Biochemist: The target is prefoldin subunit 4 from Thalassiosirophycidae, or possibly one domain of it: MPEANGMILSKEEENDNEVRREDQDAINEFGRLNARLDEVKRQVDNLKKTLEKIDDASTELMMGDGDAVMLSLGGAMFEATEDEATEYCEAEVERQQKILDKLSEEEAGIVERQETLKKLLYGRFGKSINLEA

The starting design is a 75-residue minibinder: QKLTYRFKKSDPREQYQYFYDVDQRIRRAALAELARRGLTGSVLIIIQPKPDGTFTATVIPIPRVPGLPDEAAAQ

Predicted complex (target, then binder):
């Protein structure tokens, strides 16, 4: 009777599915990256909508008759000219665009890192692992 | 969001108080909508008089991009 078959570590454990610490770390990182990617995509969509609304506001200001407008942010109201309000909108577009650019860079970096992790994990585990969300 | 309100040109103090009251209601509603969607942020409101004796309120919710300060502030 082969003691090796009874005592030997399961061939399934040794040959197919041994999960190393670095493999577990890679799986955990992939999961964190998926969650972050979803959040980044949502934030990008929200910022694009915000930029559209600011553009609409600039168009509405152009259609005014030259009277002063009121700007409100955080519950504080300020009287402004149409030119001052337009300047504020343009500055806000620039600020939001910079944030959007940073998020887009992060999105690309996440995708690139996930592709690297997929190569490593599919190379190690083949059909035994599913990384598709 | 663009809202249209009717007002009469009258005592400037009464008109200012009316704008303030409208502004507070609009801002609370916009913040509540952000919260309902699981977002936080600020609201920019532009109140612009029109020649026909009305005014419009252009409402721009600006969702905060999540980061450590937003999570800490939410606590």
């Amino acid at each position: 009777m082969p003691e090796a078959n009874g005592m030997i570590l399961s061939k399934e454990e040794e040959n197919d599915n041994e999960v190393r610490r670095e493999d577990q770390d890679a799986i955990n990182e992939f999961g964190r990256l998926n969650a972050r990617l979803d959040e980044v995509k949502r934030q990008v969509d929200n910022l694009k909508k915000t930029l559209e609304k600011i553009d609409d506001a600039s168009t509405e200001l152009m259609m005014g008759d030259g009277d002063a407008v009121m700007l409100s942010l955080g519950g504080a109201m300020f009287e402004a000219t149409e030119d001052e309000a337009t300047e504020y909108c343009e500055a806000e577009v620039e600020r939001q665009q910079k944030i959007l650019d940073k998020l887009s860079e992060e999105e690309a970096g996440i995708v690139e890192r996930q592709e690297t992790l997929k190569k490593l994990l599919y190379g190690r585990f083949g059909k035994s692992i599913n990384l598709e969300a | 969001q663009k809202l249209t309100y009717r007002f009469k040109k009258s005592d400037p103090r009464e008109q200012y108080q009316y704008f303030y009251d409208v502004d507070q209601r609009i801002r609370r509603a916009a913040l509540a909508e952000l919260a309902r969607r699981g977002l936080t942020g600020s609201v920019l409101i532009i109140i612009q008089p029109k020649p026909d004796g009305t005014f419009t309120a252009t409402v721009i919710p600006i969702p905060r991009v999540p980061g450590l300060p937003d999570e800490a502030a939410a606590q």

What does the site look like?

Structural biologist: Every structure and outcome here is computed, and none comes from a binding measurement. The binder's second strand pairs with a target strand, making backbone hydrogen bonds to target Met70 and Ser72. Its first helix covers target Met77, while its third strand and the following loop lie against the target's helices. Each mutant is compared with the working design, meaning the best so far, and residues are the binder's unless I assign them to the target.

Biochemist: What does I60W+I62K do?

Structural biologist: It is expected to be a much weaker binder. In the third strand, Ile60 rests against target Lys53 and Ile54, and Ile62 against target Thr50 and Glu92. The mutant cannot be placed reliably. A bulky indole or a new charge may fit badly here, but the two effects cannot be separated.

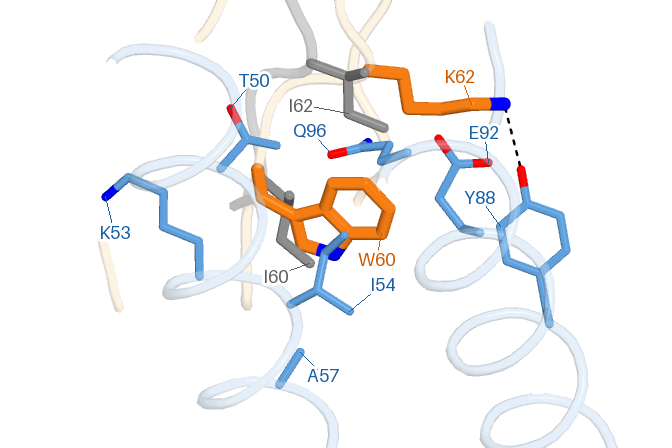
I60W+I62K near target Thr50, Lys53, Ile54 and Glu92, with old side chains in gray, new ones in orange and target residues in blue. Dashes in these pictures mark polar contacts in a single prediction; the description keeps to bonds found in a majority of the models.

Biochemist: How about R27T+I45Y?

Structural biologist: The calculation disfavors it. Tyr45 keeps the second strand's backbone bond to target Ser72 and adds packing against target Ser72 and Met77. In the first helix, Asp23 loses target Met77, and Thr27 lacks the arginine's contact with target Gly75. The ring may crowd that helix, despite new contacts from Arg37 and Leu39.

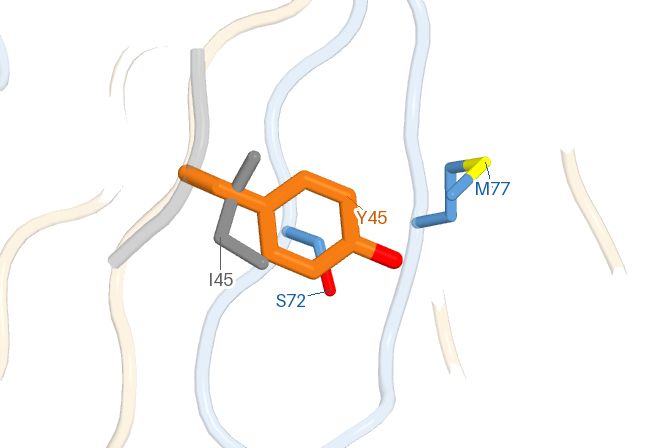
I45Y beside target Ser72 and Met77.

Biochemist: And S42A+L44F, both in the second strand?

Structural biologist: That is far less likely to bind, by the model. Ser42 has no consistent partner, whereas Leu44 lies against target Tyr88. A rigid phenyl ring might not fit where leucine does, though without a trustworthy pose for the mutant that remains a guess.

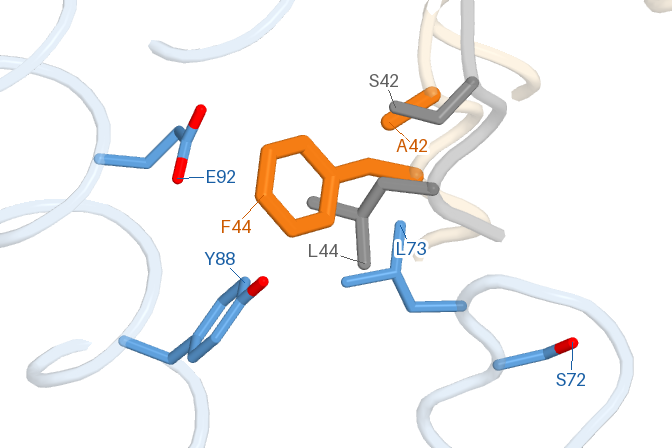
S42A+L44F overlaid on the earlier design's pose, near target Ser72, Leu73, Tyr88 and Glu92.

Biochemist: What happens with L44I+I60N?

Structural biologist: It is a much poorer predicted binder, and its position on the target is uncertain. Isoleucine moves the side-chain branch beside target Tyr88, and asparagine puts a polar amide where Ile60 meets target Lys53 and Ile54. Either swap could spoil nonpolar packing.

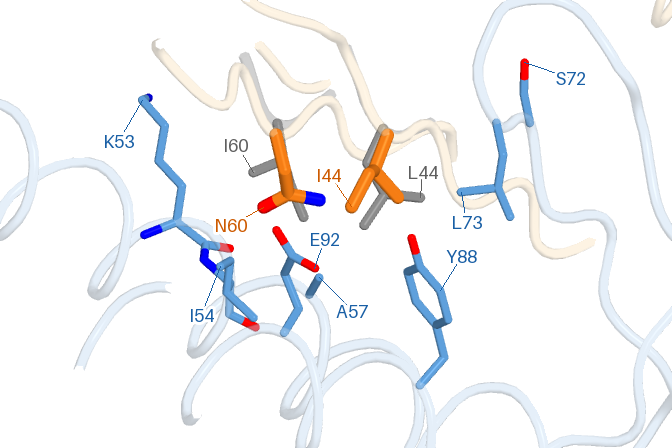
L44I+I60N with target Lys53, Ile54, Ala57 and Tyr88.

Biochemist: How does Q24F+I45Y fare?

Structural biologist: It is predicted to destabilize the complex. Gln24 in the first helix only grazes target Gly75, and Phe24 finds no lasting contact. Tyr45 keeps its backbone bond and adds packing and a hydrogen bond with target Ser72, but Arg37 loses its bond to target Asn46, and Lys2 its packing on target Glu60. Both Tyr45 mutants fall behind, which casts suspicion on the ring without isolating it.

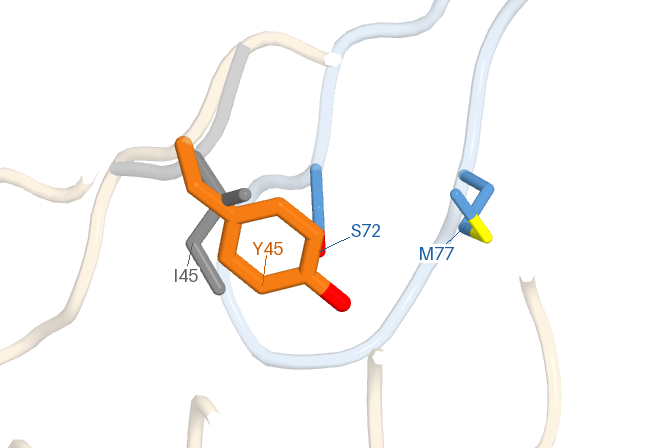
I45Y with target Ser72 and Met77.

Biochemist: What about Y16M+T56I?

Structural biologist: This one is favored by the calculation and becomes the working design. Met16 in the first helix touches target Met70, as the tyrosine does. In the third strand, Thr56 hardly reaches target Glu60, whereas Ile56 packs against it, taking over from Lys2. Arg27 also gains a hydrogen bond to target Ser72. Isoleucine may cover the glutamate's methylene groups better, but either swap could be responsible.

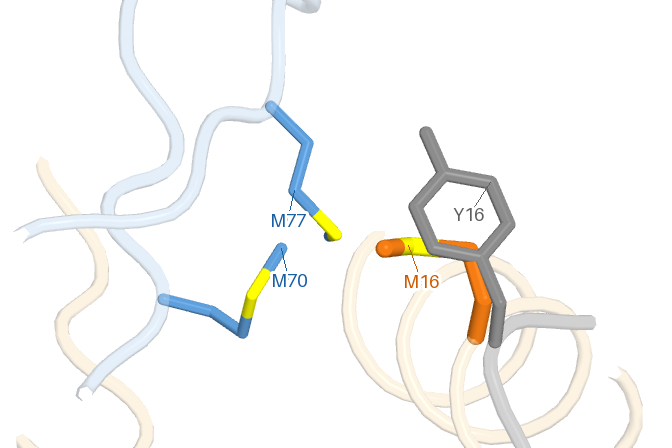
Y16M beside target Met70 and Met77.

Biochemist: And P63H+V65Q?

Structural biologist: Expect a weaker binder. Pro63, ending the third strand, makes only glancing contacts, while His63 reaches target Leu47 and Ile99 and forms a backbone hydrogen bond to target Gln96. However, Val65 in the loop nestles among target Leu47, Ile99 and Leu103, and Gln65 merely brushes that isoleucine. Giving up this hydrophobic contact probably costs more than histidine returns.

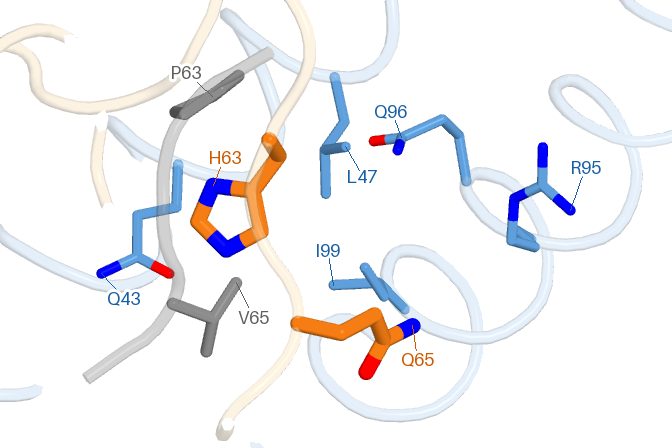
P63H+V65Q near target Leu47, Gln96 and Ile99, with the old binder overlaid on the new pose.

Biochemist: What does V43H+A74Q give?

Structural biologist: It is strongly disfavored by the calculation, with no dependable placement. Val43 in the second strand lightly touches target Ser72, Leu73 and Gly74, and Ala74 in the second helix has no regular partner. Those sparse contacts do not explain so large an effect.

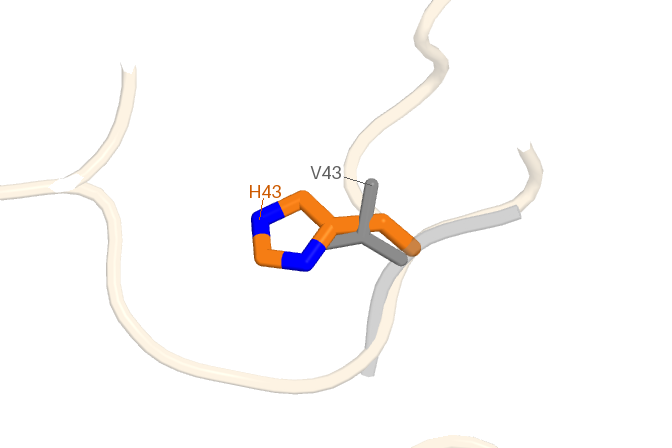
V43H, with no target residue close enough to be drawn.

Biochemist: How about I60Y+P61N?

Structural biologist: Binding is far less likely, by the model, and no clear pose emerges. Pro61 leans on target Lys53 and hydrogen-bonds through its backbone to target Thr50, so replacing its ring may loosen the strand. Tyrosine, like tryptophan and asparagine, may also match target Lys53 and Ile54 less well than the compact, nonpolar Ile60.

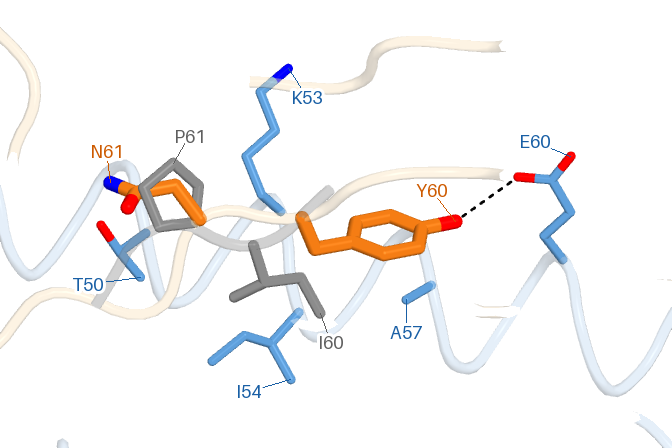
I60Y+P61N beside target Thr50, Lys53, Ile54 and Ala57.

Biochemist: What comes of F19Y+D70K?

Structural biologist: A poorer predicted binder. Tyr19 in the first helix retains the phenylalanine's contacts with target Met70 and Met77, and position 70 in the second helix has no stable contact either way. Pro61 loses its packing against target Lys53. A hydroxyl may be unwelcome beside the methionines, though the charge reversal could matter too.

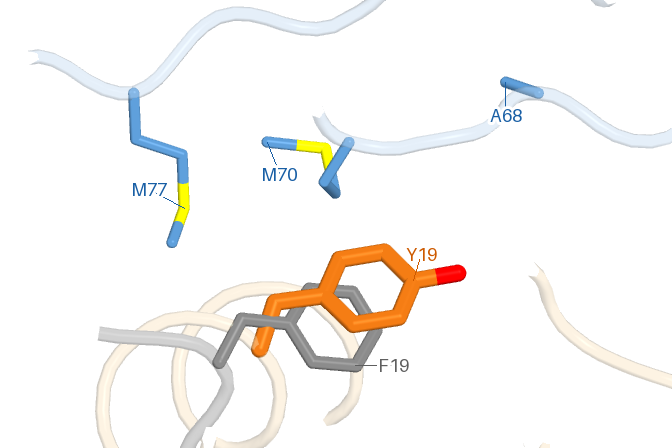
F19Y near target Ala68, Met70 and Met77.

Biochemist: And F19R+Q48Y?

Structural biologist: That is predicted to destabilize the complex greatly, leaving no reliable pose. Arginine brings charge to where Phe19 covers target Met70 and Met77. Gln48 in the second strand fits against target Glu60, Leu61 and Val69 and bonds to that glutamate's backbone, a niche where tyrosine may be too large.

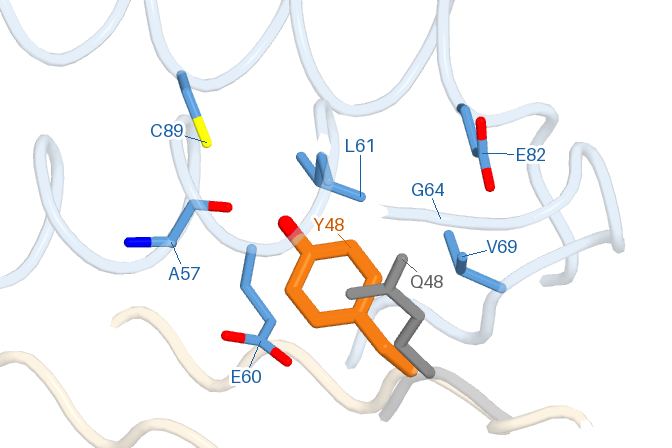
Q48Y overlaid on the earlier design's pose, near target Glu60, Leu61 and Val69.

Biochemist: What does Y18E+P51K do?

Structural biologist: It is a better predicted binder, so both swaps join the working design. Neither residue at position 18 in the first helix holds a target contact. Lys51 lies against target Asp65, as the loop's proline does, and Met16 loses target Met70. A positive charge plausibly suits that acidic target loop, but the contacts alone do not account for the gain.

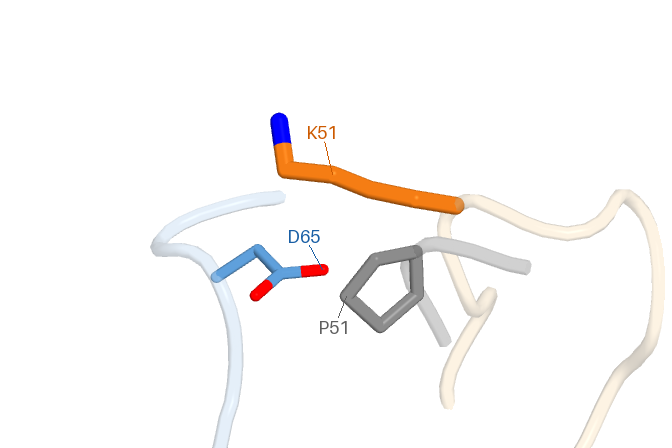
P51K beside target Asp65.

Biochemist: How does R37S+Q48V compare?

Structural biologist: Predicted binding is about the same, and the working design stays. Ser37 in the first helix trades the arginine's hydrogen bond to target Asn46 for a backbone bond to target Arg42. Val48 loses the glutamine's hydrogen bond but still touches target Glu60, Leu61 and Val69. Its neighbors Ile46, Ile47 and Pro49 gain packing, which may compensate.

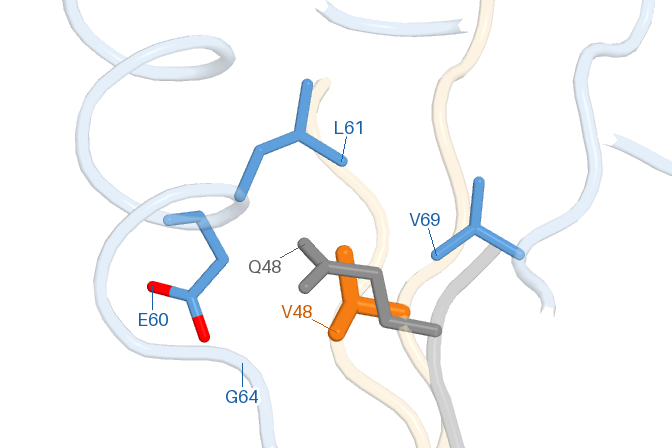
Q48V among target Glu60, Leu61, Gly64 and Val69.

Biochemist: What about F19T+K51G?

Structural biologist: The calculation disfavors it heavily and cannot settle on a pose. Threonine offers much less nonpolar surface than Phe19 to target Met70 and Met77. Glycine removes the side chain next to target Asp65 and may make the loop floppier. Both could contribute.

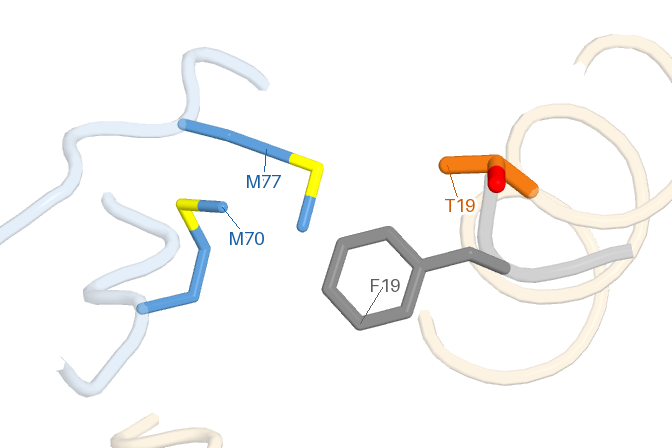
F19T overlaid on the earlier design's pose, beside target Met70 and Met77.

Biochemist: And R27Y+P49I?

Structural biologist: It is about equally likely to bind, by the model, and is not carried forward. Tyr27 keeps contact with target Gly74 but lacks the arginine's hydrogen bonds to target Ser72. Ile49 extends the strand pairing to target Ala68, perhaps because it has the backbone NH that proline lacks. Nearby, Gln48 and Lys50 gain target Asp67, while contacts with target Val69 and Asp65 disappear. The changes seem to cancel.

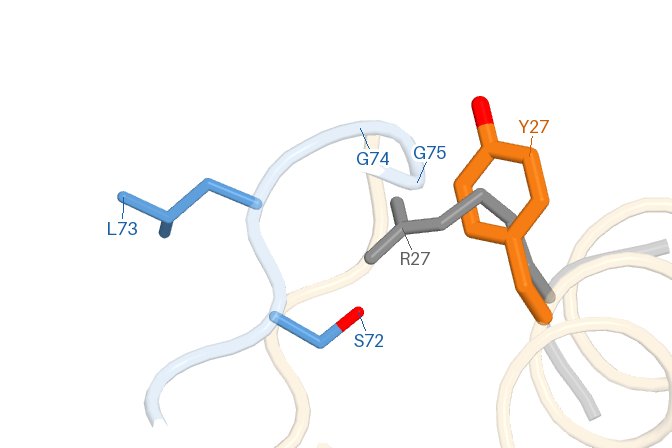
R27Y near target Ser72, Leu73, Gly74 and Gly75.

Biochemist: What happens with I45S+P63M?

Structural biologist: It is expected to be a weaker binder. Ser45 preserves the backbone bond to target Ser72, and Met63 packs against target Gln43, Asn46 and Leu47, where proline makes little contact. Arg27 loses target Gly74. Serine may support the pairing strand less well than a beta-branched isoleucine, although losing the proline could also hurt.

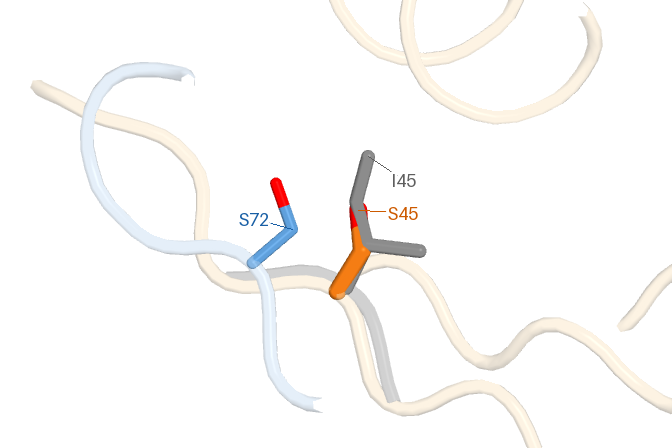
I45S beside target Ser72.

Biochemist: How about L39Y+Q48E?

Structural biologist: That makes a far poorer predicted binder. In a loop, Tyr39 turns a faint contact with target Asn46 into a hydrogen bond. Glu48, though, cannot donate the glutamine's bond to the backbone of target Glu60, and it puts a negative charge near that acid. Thr58 and Pro61 also lose packing. Since the Val48 mutant manages without the bond, repulsion is the likelier cause.

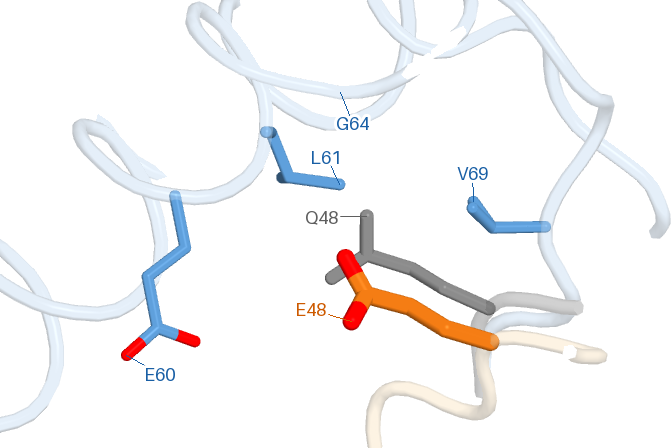
Q48E among target Glu60, Leu61, Gly64 and Val69.

Biochemist: What does F19I+D23V do?

Structural biologist: The pair is predicted to stabilize the complex and enters the working design. Ile19 keeps target Met77 but gives up target Met70, which Met16 and Ile47 now cover. Val23 also stays on target Met77, and Leu68 gains target Leu103. The hydrogen bonds from Asp23 and Arg27 to target Ser72 vanish. A more uniformly nonpolar helix face may be worth more than those bonds, though neither swap can take sole credit.

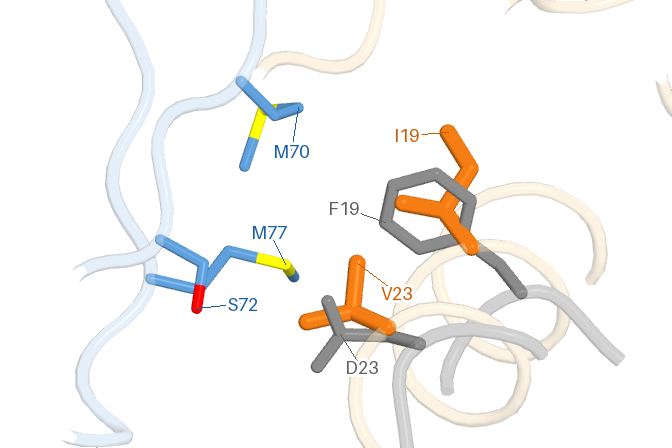
F19I+D23V with target Met70, Ser72 and Met77.

Biochemist: And V23A+L68D?

Structural biologist: The calculation has no real preference, so the working design stands. Ala23 only skims target Met77, where valine packs against it. In the loop, Asp68 retains the leucine's contact with target Ile99 but loses target Leu103. Ile47 also leaves target Met70. New packing by Arg27 on target Gly74 and Ile45 on target Ser72 may offset these losses.

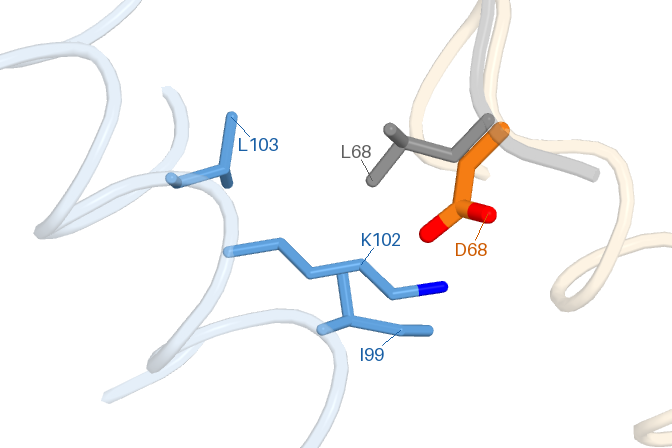
L68D near target Ile99, Lys102 and Leu103.

Biochemist: Which design ranks highest overall?

Structural biologist: The one carrying Y16M+Y18E+F19I+D23V+P51K+T56I: QKLTYRFKKSDPREQMQEIYDVVQRIRRAALAELARRGLTGSVLIIIQPKKDGTFIATVIPIPRVPGLPDEAAAQ

It is expected to be a much stronger binder than the start. Its interface is modelled with confidence and includes salt bridges from Lys2 to target Glu60 and from Lys51 to target Asp67.

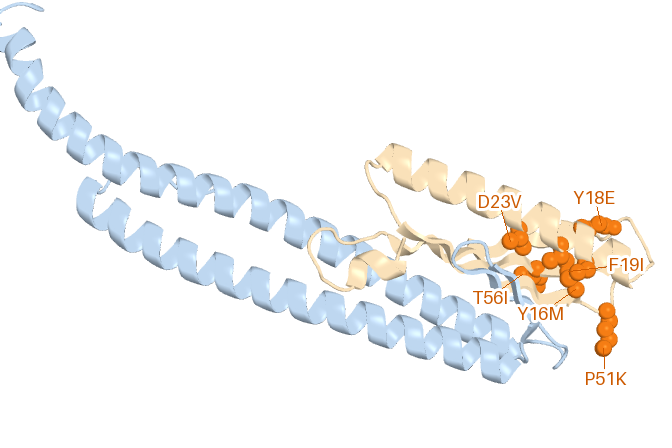
The whole final complex, with the target in pale blue, the binder in pale orange and side chains that differ from the start as orange spheres.

Biochemist: So what does this target want from a binder?

Structural biologist: The swaps come in pairs, so single-position preferences are inferences. The predictions favor a strand with Ile45 and Ile47 paired to target Ser72 and Met70, and Ile46 against target Leu61 and Leu71. Over target Met70 and Met77, they favor a hydrophobic helix face made of Met16, Ile19, Tyr20 and Val23. Along the target's helices they favor aliphatic side chains at 56, 60, 62 and 65. Position 48 seems to suit an uncharged residue of modest size, and 51 a lysine facing the target's acidic loop.

They argue against an acid or a large ring at 48, polar or charged residues at 19, aromatics or asparagine at 60, tyrosine or serine at 45, and glutamine at 65. Mutants replacing Val43, Leu44, Pro61 or Pro63 also rank lower, while 37, 49 and 68 look more forgiving. Overall, the predictions favor intact strand pairing, well-fitted nonpolar packing and compatible charges over additional side-chain hydrogen bonds.